Mutating a minibinder against a transglycosylase SLT domain

The target, from a transglycosylase SLT domain-containing protein: MGITPAYGYNPNIESYKLYAHMKLLNDKQYRCLVTLWNLESKWNPKADNPKSSAYGIPQLLNMSETNPYKQIDLGIKYITYHKIYKGDMCKALERHKKVGHY

The starting binder, a helical minibinder of 94 residues: DDLSPEEQAELKREMLKLLREMKRRARRRLAAGAKLVVGKGSPYYFTDAEIDEAIAEVLPDASPKIKRRVRRLVRLKQRRAIASPAWAEALENV

Folding the sequences together gives this model.
């Protein structure tokens, strides 16, 4: 029996991505963020890195937030106010591709 | 679409105002007895006329360019997601 549902019909992850899309609106920024957080956590709000304090969908250090939509808000805020990325999700993805984190 | 950084910021602010109004209206529909279903029967489904009325009410000062873009984007997102529980779930968390 197949146990892998079609990607487009996982309502939890689908709703997380839709929420992020509505917050960003820009398709290129959205696609970069989707790729970045797939690499970080596979969009799992309970993703826990055993070697650090990174947690949740965005894998932010010292994150205690458990609500997936608030995690998304915090992750977008981190990239938005980051002095290097300055809100550019694609720069955060580039950093991750080079050094394995953002 | 090549919006300036200022236009992109305006689009985000105005879209959020509309989405929050849609959430408010959906919550009133639920309180009045509507059932949470997917599709056009959903309390989170808004017709074109309802979207236009909400834009007029909560975005009166947005430029015509921004109003047209907000309208187009929300209609497209709803059309793509209304058959899924994800539309109501995402909108409820705005």
């Amino acid at each position: 029996m197949g146990i892998t549902p079609a990607y487009g019909y996982n309502p939890n992850i689908e709703s997380y991505k839709l929420y992020a899309h509505m917050k960003l609106l820009n398709d290129k920024q959205y696609r970069c963020l989707v790729t970045l957080w797939n690499l970080e956590s596979k969009w799992n709000p309970k993703a826990d890195n055993p070697k650090s304090s990174a947690y949740g969908i965005p894998q932010l250090l010292n994150m205690s937030e458990t609500n997936p939509y608030k995690q998304i808000d915090l992750g977008i805020k981190y990239i938005t106010y980051h002095k290097i990325y300055k809100g550019d999700m694609c720069k955060a993805l580039e950093r991750h591709k080079k050094v394995g984190h953002y | 679409d090549d919006l300036s950084p200022e236009e992109q910021a305006e689009l985000k602010r105005e879209m959020l105002k509309l989405l929050r109004e849609m959430k408010r209206r959906a919550r009133r529909r639920l309180a009045a007895g509507a059932k949470l279903v997917v599709g056009k029967g959903s309390p989170y489904y808004f017709t074109d006329a309802e979207i236009d009325e909400a834009i007029a009410e909560v975005l009166p000062d947005a430029s015509p360019k921004i109003k047209r873009r907000v309208r187009r984007l929300v209609r497209l997102k709803q059309r793509r997601a209304i058959a899924s529980p994800a539309w109501a779930e995402a909108l409820e968390n705005v």

The site is mostly helical, taking in target residues Pro11, Asn12, Glu14, Ser15, Leu18, Tyr19, His21, Met22, Lys23, Leu24 and Tyr69, with Ile3, Tyr9, Leu25 and Asn26 in loops. At the start, the binder's first and third helices meet target Met22 and Leu25, while its fourth helix lies across Glu14, Ser15, Leu18, Tyr19 and Tyr69. All structures and binding changes here come from a computer model that builds and rates interfaces, with nothing measured.

Each mutant is made from, and compared with, the best design so far, which I call the parent. Mutations always refer to the binder.

K77W, in the third helix, is predicted to bind far worse. Lys77 rests against target Met22, and so does the tryptophan, but the binder now sits in a different pose. The bulky, rigid ring may be hard to accommodate in this parent's arrangement, so the lysine stays.

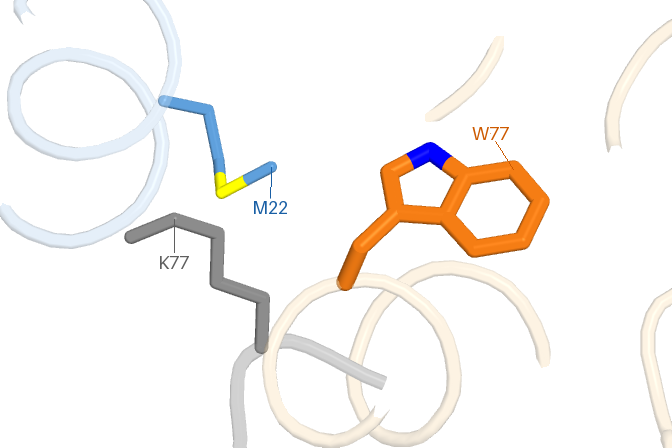
K77W near target Met22, with the old binder laid onto the new pose, the old side chain in gray, the new one in orange and target residues in blue. Here and below, any dashes link polar atoms that lie close in one sampled model; some don't hold up in repeat predictions, and the text doesn't count them.

The double mutant M15R+N93D gives a large predicted loss. In the parent, Met15 in the first helix touches target Leu25, and Asn93 in the fourth lies against target Tyr19 and Tyr69. The mutant cannot be placed with confidence. Both mutations put charge against hydrophobic or aromatic surface, which could be costly, but their effects cannot be separated.

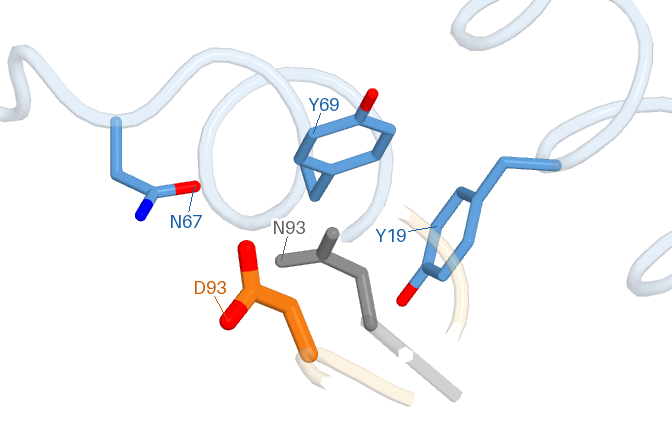
N93D laid onto the parent's pose, with target Tyr19, Asn67 and Tyr69.

M15H is less likely to bind, by the model. Where methionine contacts target Leu25, histidine instead packs against target Met22 and hydrogen bonds to its backbone. Binder Trp87 and Ala90 also pick up Met22. These additions apparently fail to make up for losing a flexible, greasy side chain next to Leu25.

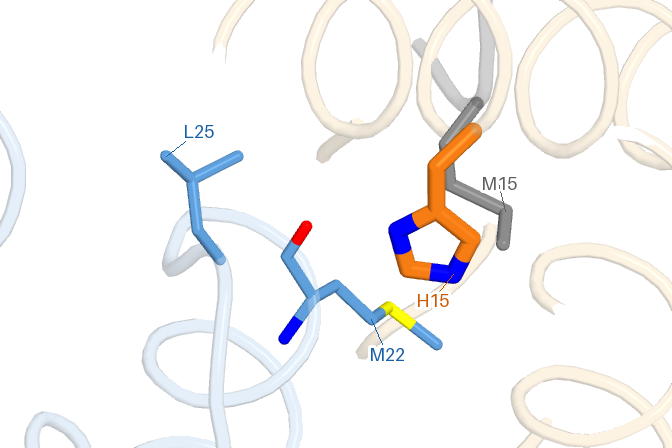
M15H with target Met22 and Leu25.

A86N, in the fourth helix, is predicted to bind worse. Asparagine keeps the alanine's contacts with target Glu14 and Ser15 and adds a hydrogen bond to Ser15. Binder Pro85 and Trp87 gain contacts with target Tyr9 and Met22 respectively, but binder Ser84 loses its hydrogen bond to Glu14. That trade may be a poor one, and asparagine is also a weaker helix former than alanine.

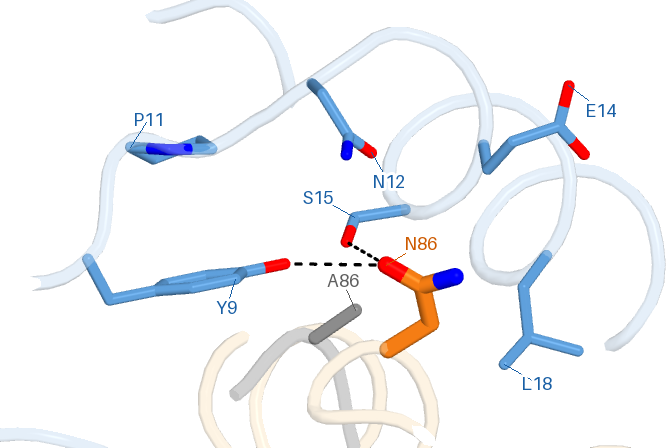
A86N with target residues including Glu14, Ser15 and Leu18.

With L19M, in the first helix, the result is a predicted loss. Both side chains lie against target Met22, which gains a contact with binder Trp87 and loses one with Lys77. The contacts offer no clear explanation, though branched leucine may hold its shape here better than floppy methionine.

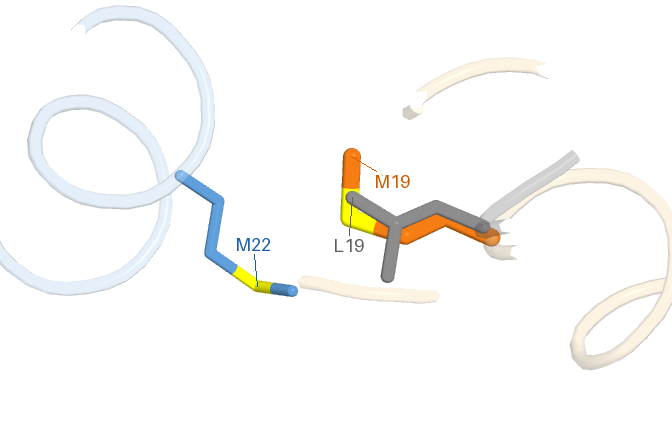
L19M with target Met22.

E89L, in the fourth helix, is predicted to bind better. Glu89 touches target Ser15 and Tyr69 and hydrogen bonds to the tyrosine, whereas leucine keeps only the Ser15 contact, so the contacts alone do not account for the gain. A plausible reason is that partly burying a carboxylate costs more than its hydrogen bond repays, and leucine covers the surface without that penalty. This mutant becomes the parent.

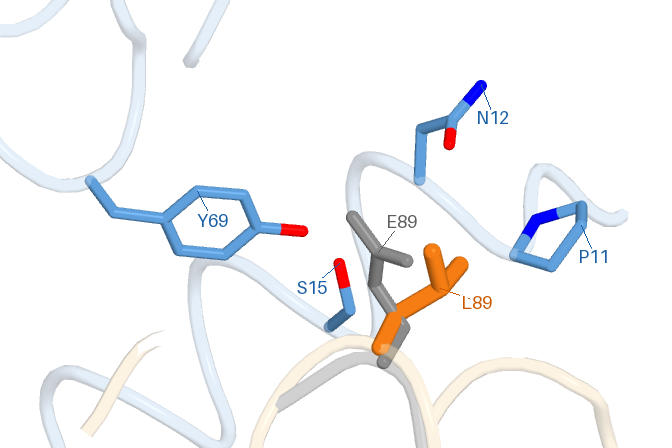
E89L with target Pro11, Asn12, Ser15 and Tyr69.

L11F, in the first helix, comes out as a predicted loss. Phenylalanine touches target Leu25 just as leucine does, but the pose shifts. On the same helix, Gln8 gains a hydrogen bond to the Leu25 backbone and a contact with target Asn26, and Leu16 reaches Leu25. Across the interface, binder Ser84 and Ala86 lose target Glu14, and Leu89 loses target Ser15. The larger ring seems to improve one end of the interface at the expense of the other.

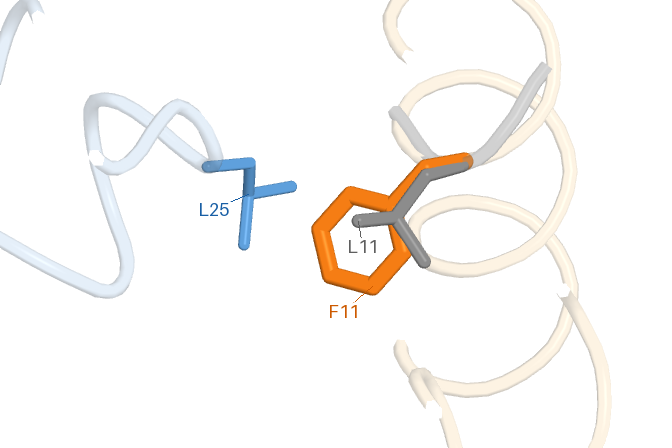
L11F with target Leu25, the old binder laid onto the new pose.

L11H is much less likely to bind, by the model. Histidine only grazes target Leu25, where leucine makes a steady contact. Taken with the phenylalanine result, this suggests that the position suits an aliphatic side chain, and that a polar ring is a poorer substitute than a nonpolar one.

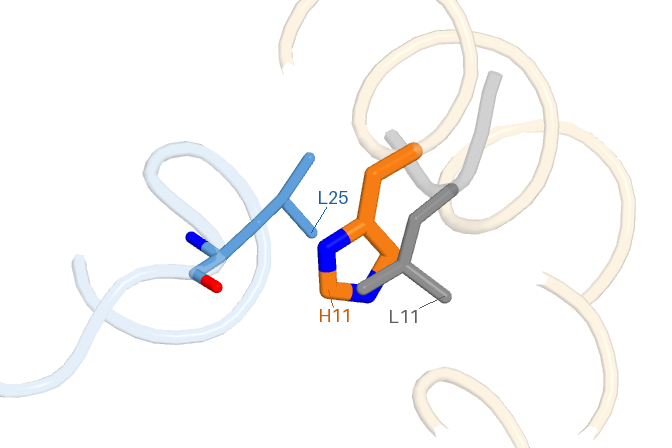
L11H with target Leu25.

For L89D, the prediction is worse binding. The leucine's contact with target Ser15 gives way to a faint brush with Ser15 and Tyr69. Aspartate is short, charged and unfavorable within helices. Since both acids tried here trail leucine, an uncharged, hydrophobic side chain looks like the better match.

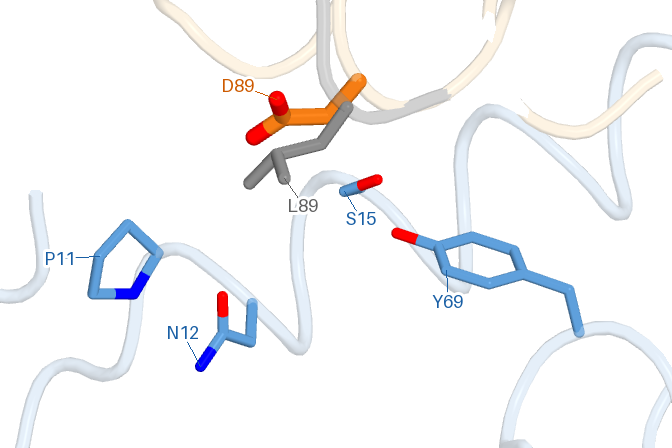
L89D with target Pro11, Asn12, Ser15 and Tyr69.

Combining L11K+A90E brings a large predicted loss. The parent has Leu11 against target Leu25 and Ala90, in the fourth helix, against target Leu18 and Tyr19, while the mutant has no reliable pose. Each mutation puts a charge at a nonpolar contact, and glutamate needs much more room than alanine. Either or both could be responsible.

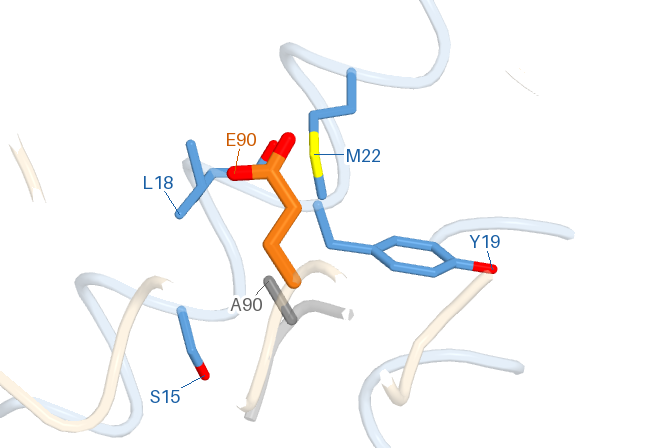
A90E laid onto the parent's pose, with target Ser15, Leu18, Tyr19 and Met22.

V94G, at the binder's C-terminus, is predicted to bind far worse. Val94 only just reaches target Tyr19 and Met22, yet with glycine the model no longer settles on a dependable pose. Such light contacts hardly explain so large an effect. Perhaps valine shields the edge of the hydrophobic patch, or glycine lets the end of the fourth helix fray.

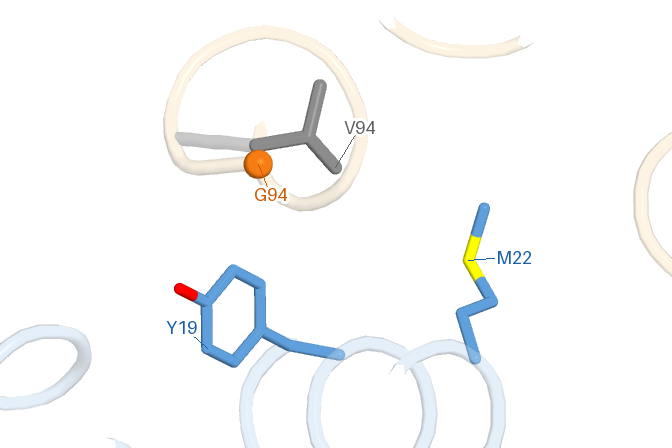
V94G with target Tyr19 and Met22.

A49E leaves predicted binding about the same. The position is in the second helix, and neither alanine nor glutamate makes a lasting contact with the target, which probably explains why the charge is tolerated. The parent keeps its alanine.

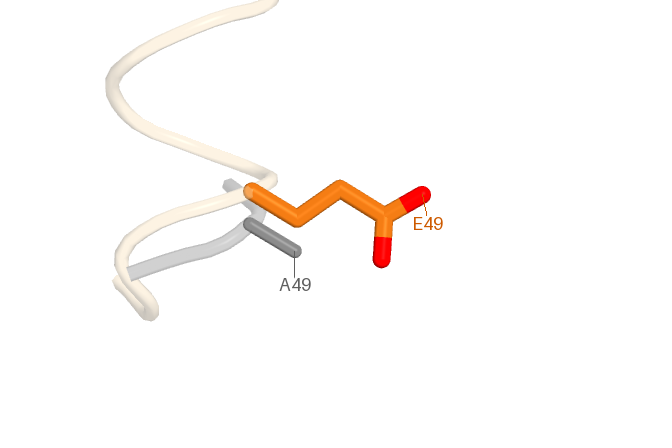
A49E, with no target residue near enough to be drawn.

S84M, in the loop before the fourth helix, is far less likely to bind, by the model. In this parent, Ser84 hydrogen bonds to target Tyr9 and Glu14. Methionine leans on Tyr9 but makes neither bond, and binder Asn93 loses its contact with target Tyr19. The small hydroxyl appears to anchor the start of the helix, with consequences that reach its far end.

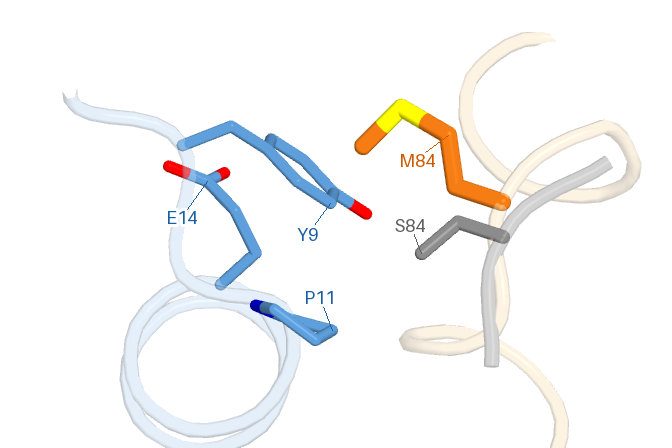
S84M with target Tyr9, Pro11 and Glu14.

The predicted loss for N93V is large. Asn93 lies against target Tyr19 and Tyr69, and the valine mutant yields no trustworthy pose. Valine branches close to the backbone and lacks the polar amide, so it may suit neither the helix nor the tyrosines. Along with the earlier double mutant containing aspartate, this points tentatively to a preference for a neutral, polar residue.

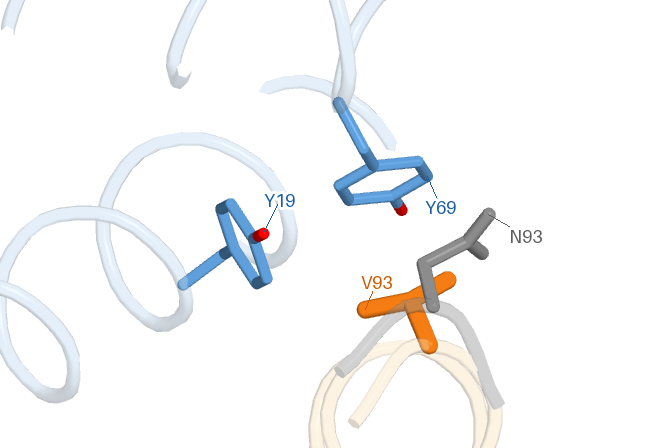
N93V with target Tyr19 and Tyr69.

Q8Y+K77W is more likely to bind, by the model. Gln8, in the first helix, has no consistent target contact, while tyrosine both packs against target Asn26 and hydrogen bonds to it. In this parent, Lys77 touches target Leu18 and His21 and hydrogen bonds to the histidine. Tryptophan keeps all of that and extends over target Met22 and Leu25, and binder Trp87 and Ala90 also gain Met22. Both mutations are carried forward.

Recall that K77W alone gives a large predicted loss in the starting design. Here it has both Tyr8 and Leu89 for company, and either might favor a pose in which the ring fits. With no Q8Y single mutant, the gain can only be credited to the pair.

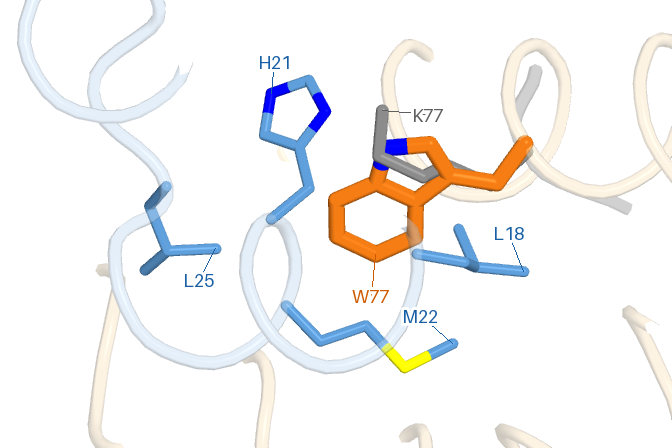
K77W with target Leu18, His21, Met22 and Leu25.

K12I+S84K is predicted to bind much worse. In the new parent, Lys12 in the first helix rests on target Leu25, presumably through its hydrocarbon stem, and Ser84 touches and hydrogen bonds to target Tyr9. The mutant's placement is too uncertain to read contacts from. Losing the serine is a reasonable suspect given S84M, but the isoleucine may contribute too.

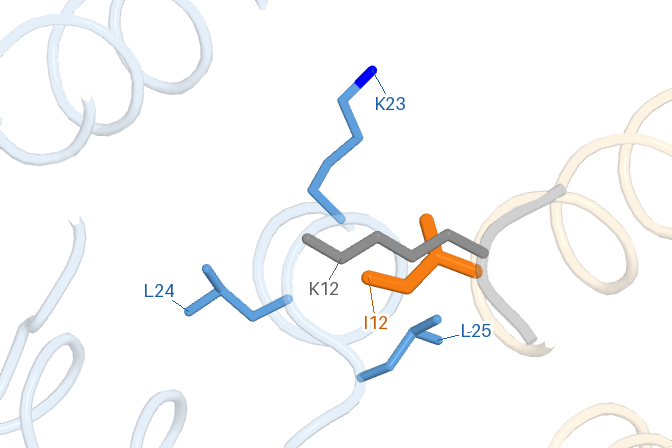
K12I laid onto the parent's pose, with target Lys23, Leu24 and Leu25.

S84L by itself gives a large predicted loss. Leucine cannot supply the serine's hydrogen bond to target Tyr9, and again no convincing pose emerges. Methionine, lysine and leucine are all larger than serine and lack its hydroxyl, so both size and hydrogen bonding may matter here.

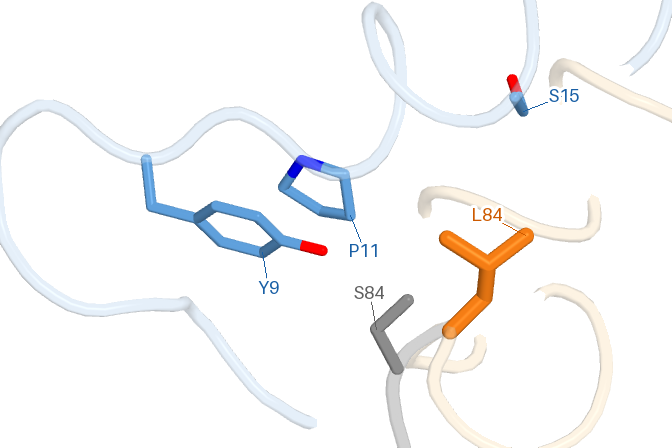
S84L laid onto the parent's pose, with target Tyr9, Pro11 and Ser15.

A81Y, in the third helix, produces a predicted gain. Alanine scarcely reaches target Leu18, whereas tyrosine packs against both Leu18 and Glu14, although binder Ser84 gives up its packing with target Tyr9. The ring likely fills space that alanine leaves empty, and tyrosine is well suited to a border between hydrophobic and polar surface. The mutation is kept.

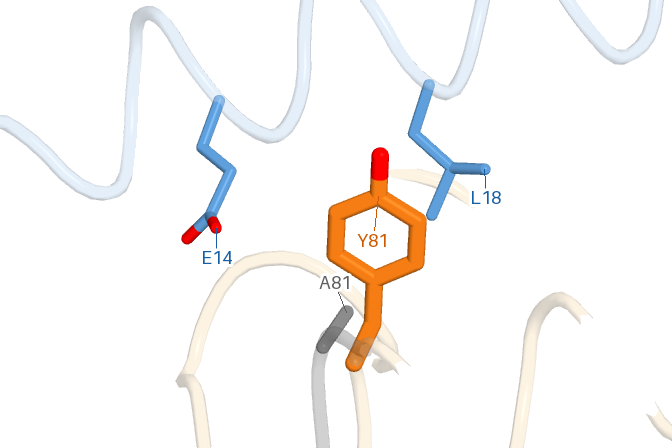
A81Y with target Glu14 and Leu18.

The best design overall is Q8Y+K77W+A81Y+E89L, which is predicted to bind far better than the start and has a confidently modelled interface. Its sequence is: DDLSPEEYAELKREMLKLLREMKRRARRRLAAGAKLVVGKGSPYYFTDAEIDEAIAEVLPDASPKIKRRVRRLVRLWQRRYIASPAWALALENV

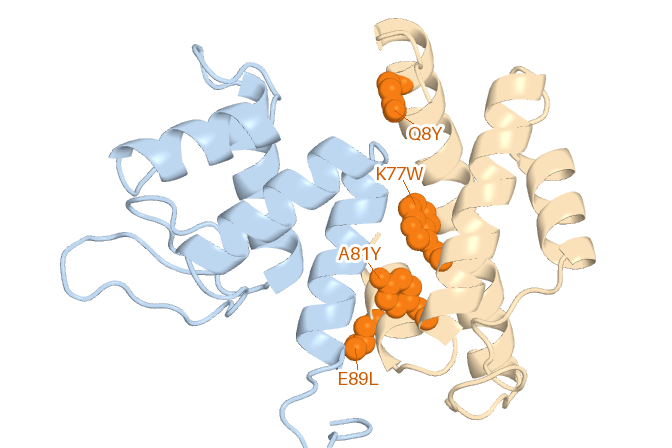
The whole final complex, with the target in pale blue, the binder in pale orange and side chains that differ from the start as orange spheres.

So what does this target want? The predictions favor hydrophobic cover over its Leu18, Met22 and Leu25. Binder Leu11, Met15 and Lys12 surround Leu25, while Leu19, Trp87, Ala90 and Leu91 meet Met22. Large aromatics are favored where there seems to be room: Tyr81 over target Glu14 and Leu18, and, as a pair in the Leu89 background, Tyr8 at target Asn26 with Trp77 spanning Leu18, His21, Met22 and Leu25.

Around the fourth helix, the predictions favor a small hydroxyl at binder position 84, which hydrogen bonds to target Glu14 in the final model, with alanine at 86 and leucine at 89 by target Ser15. They also favor keeping Asn93 against target Tyr19 and Tyr69, and Val94 against Tyr19.

The changes to avoid, by the model, are bulkier residues at 84, rings at 11, acids at 89, glycine at 94 and probably new charges against the hydrophobic patch. An added hydrogen bond is no guarantee of a predicted gain, especially when it displaces existing packing or another bond.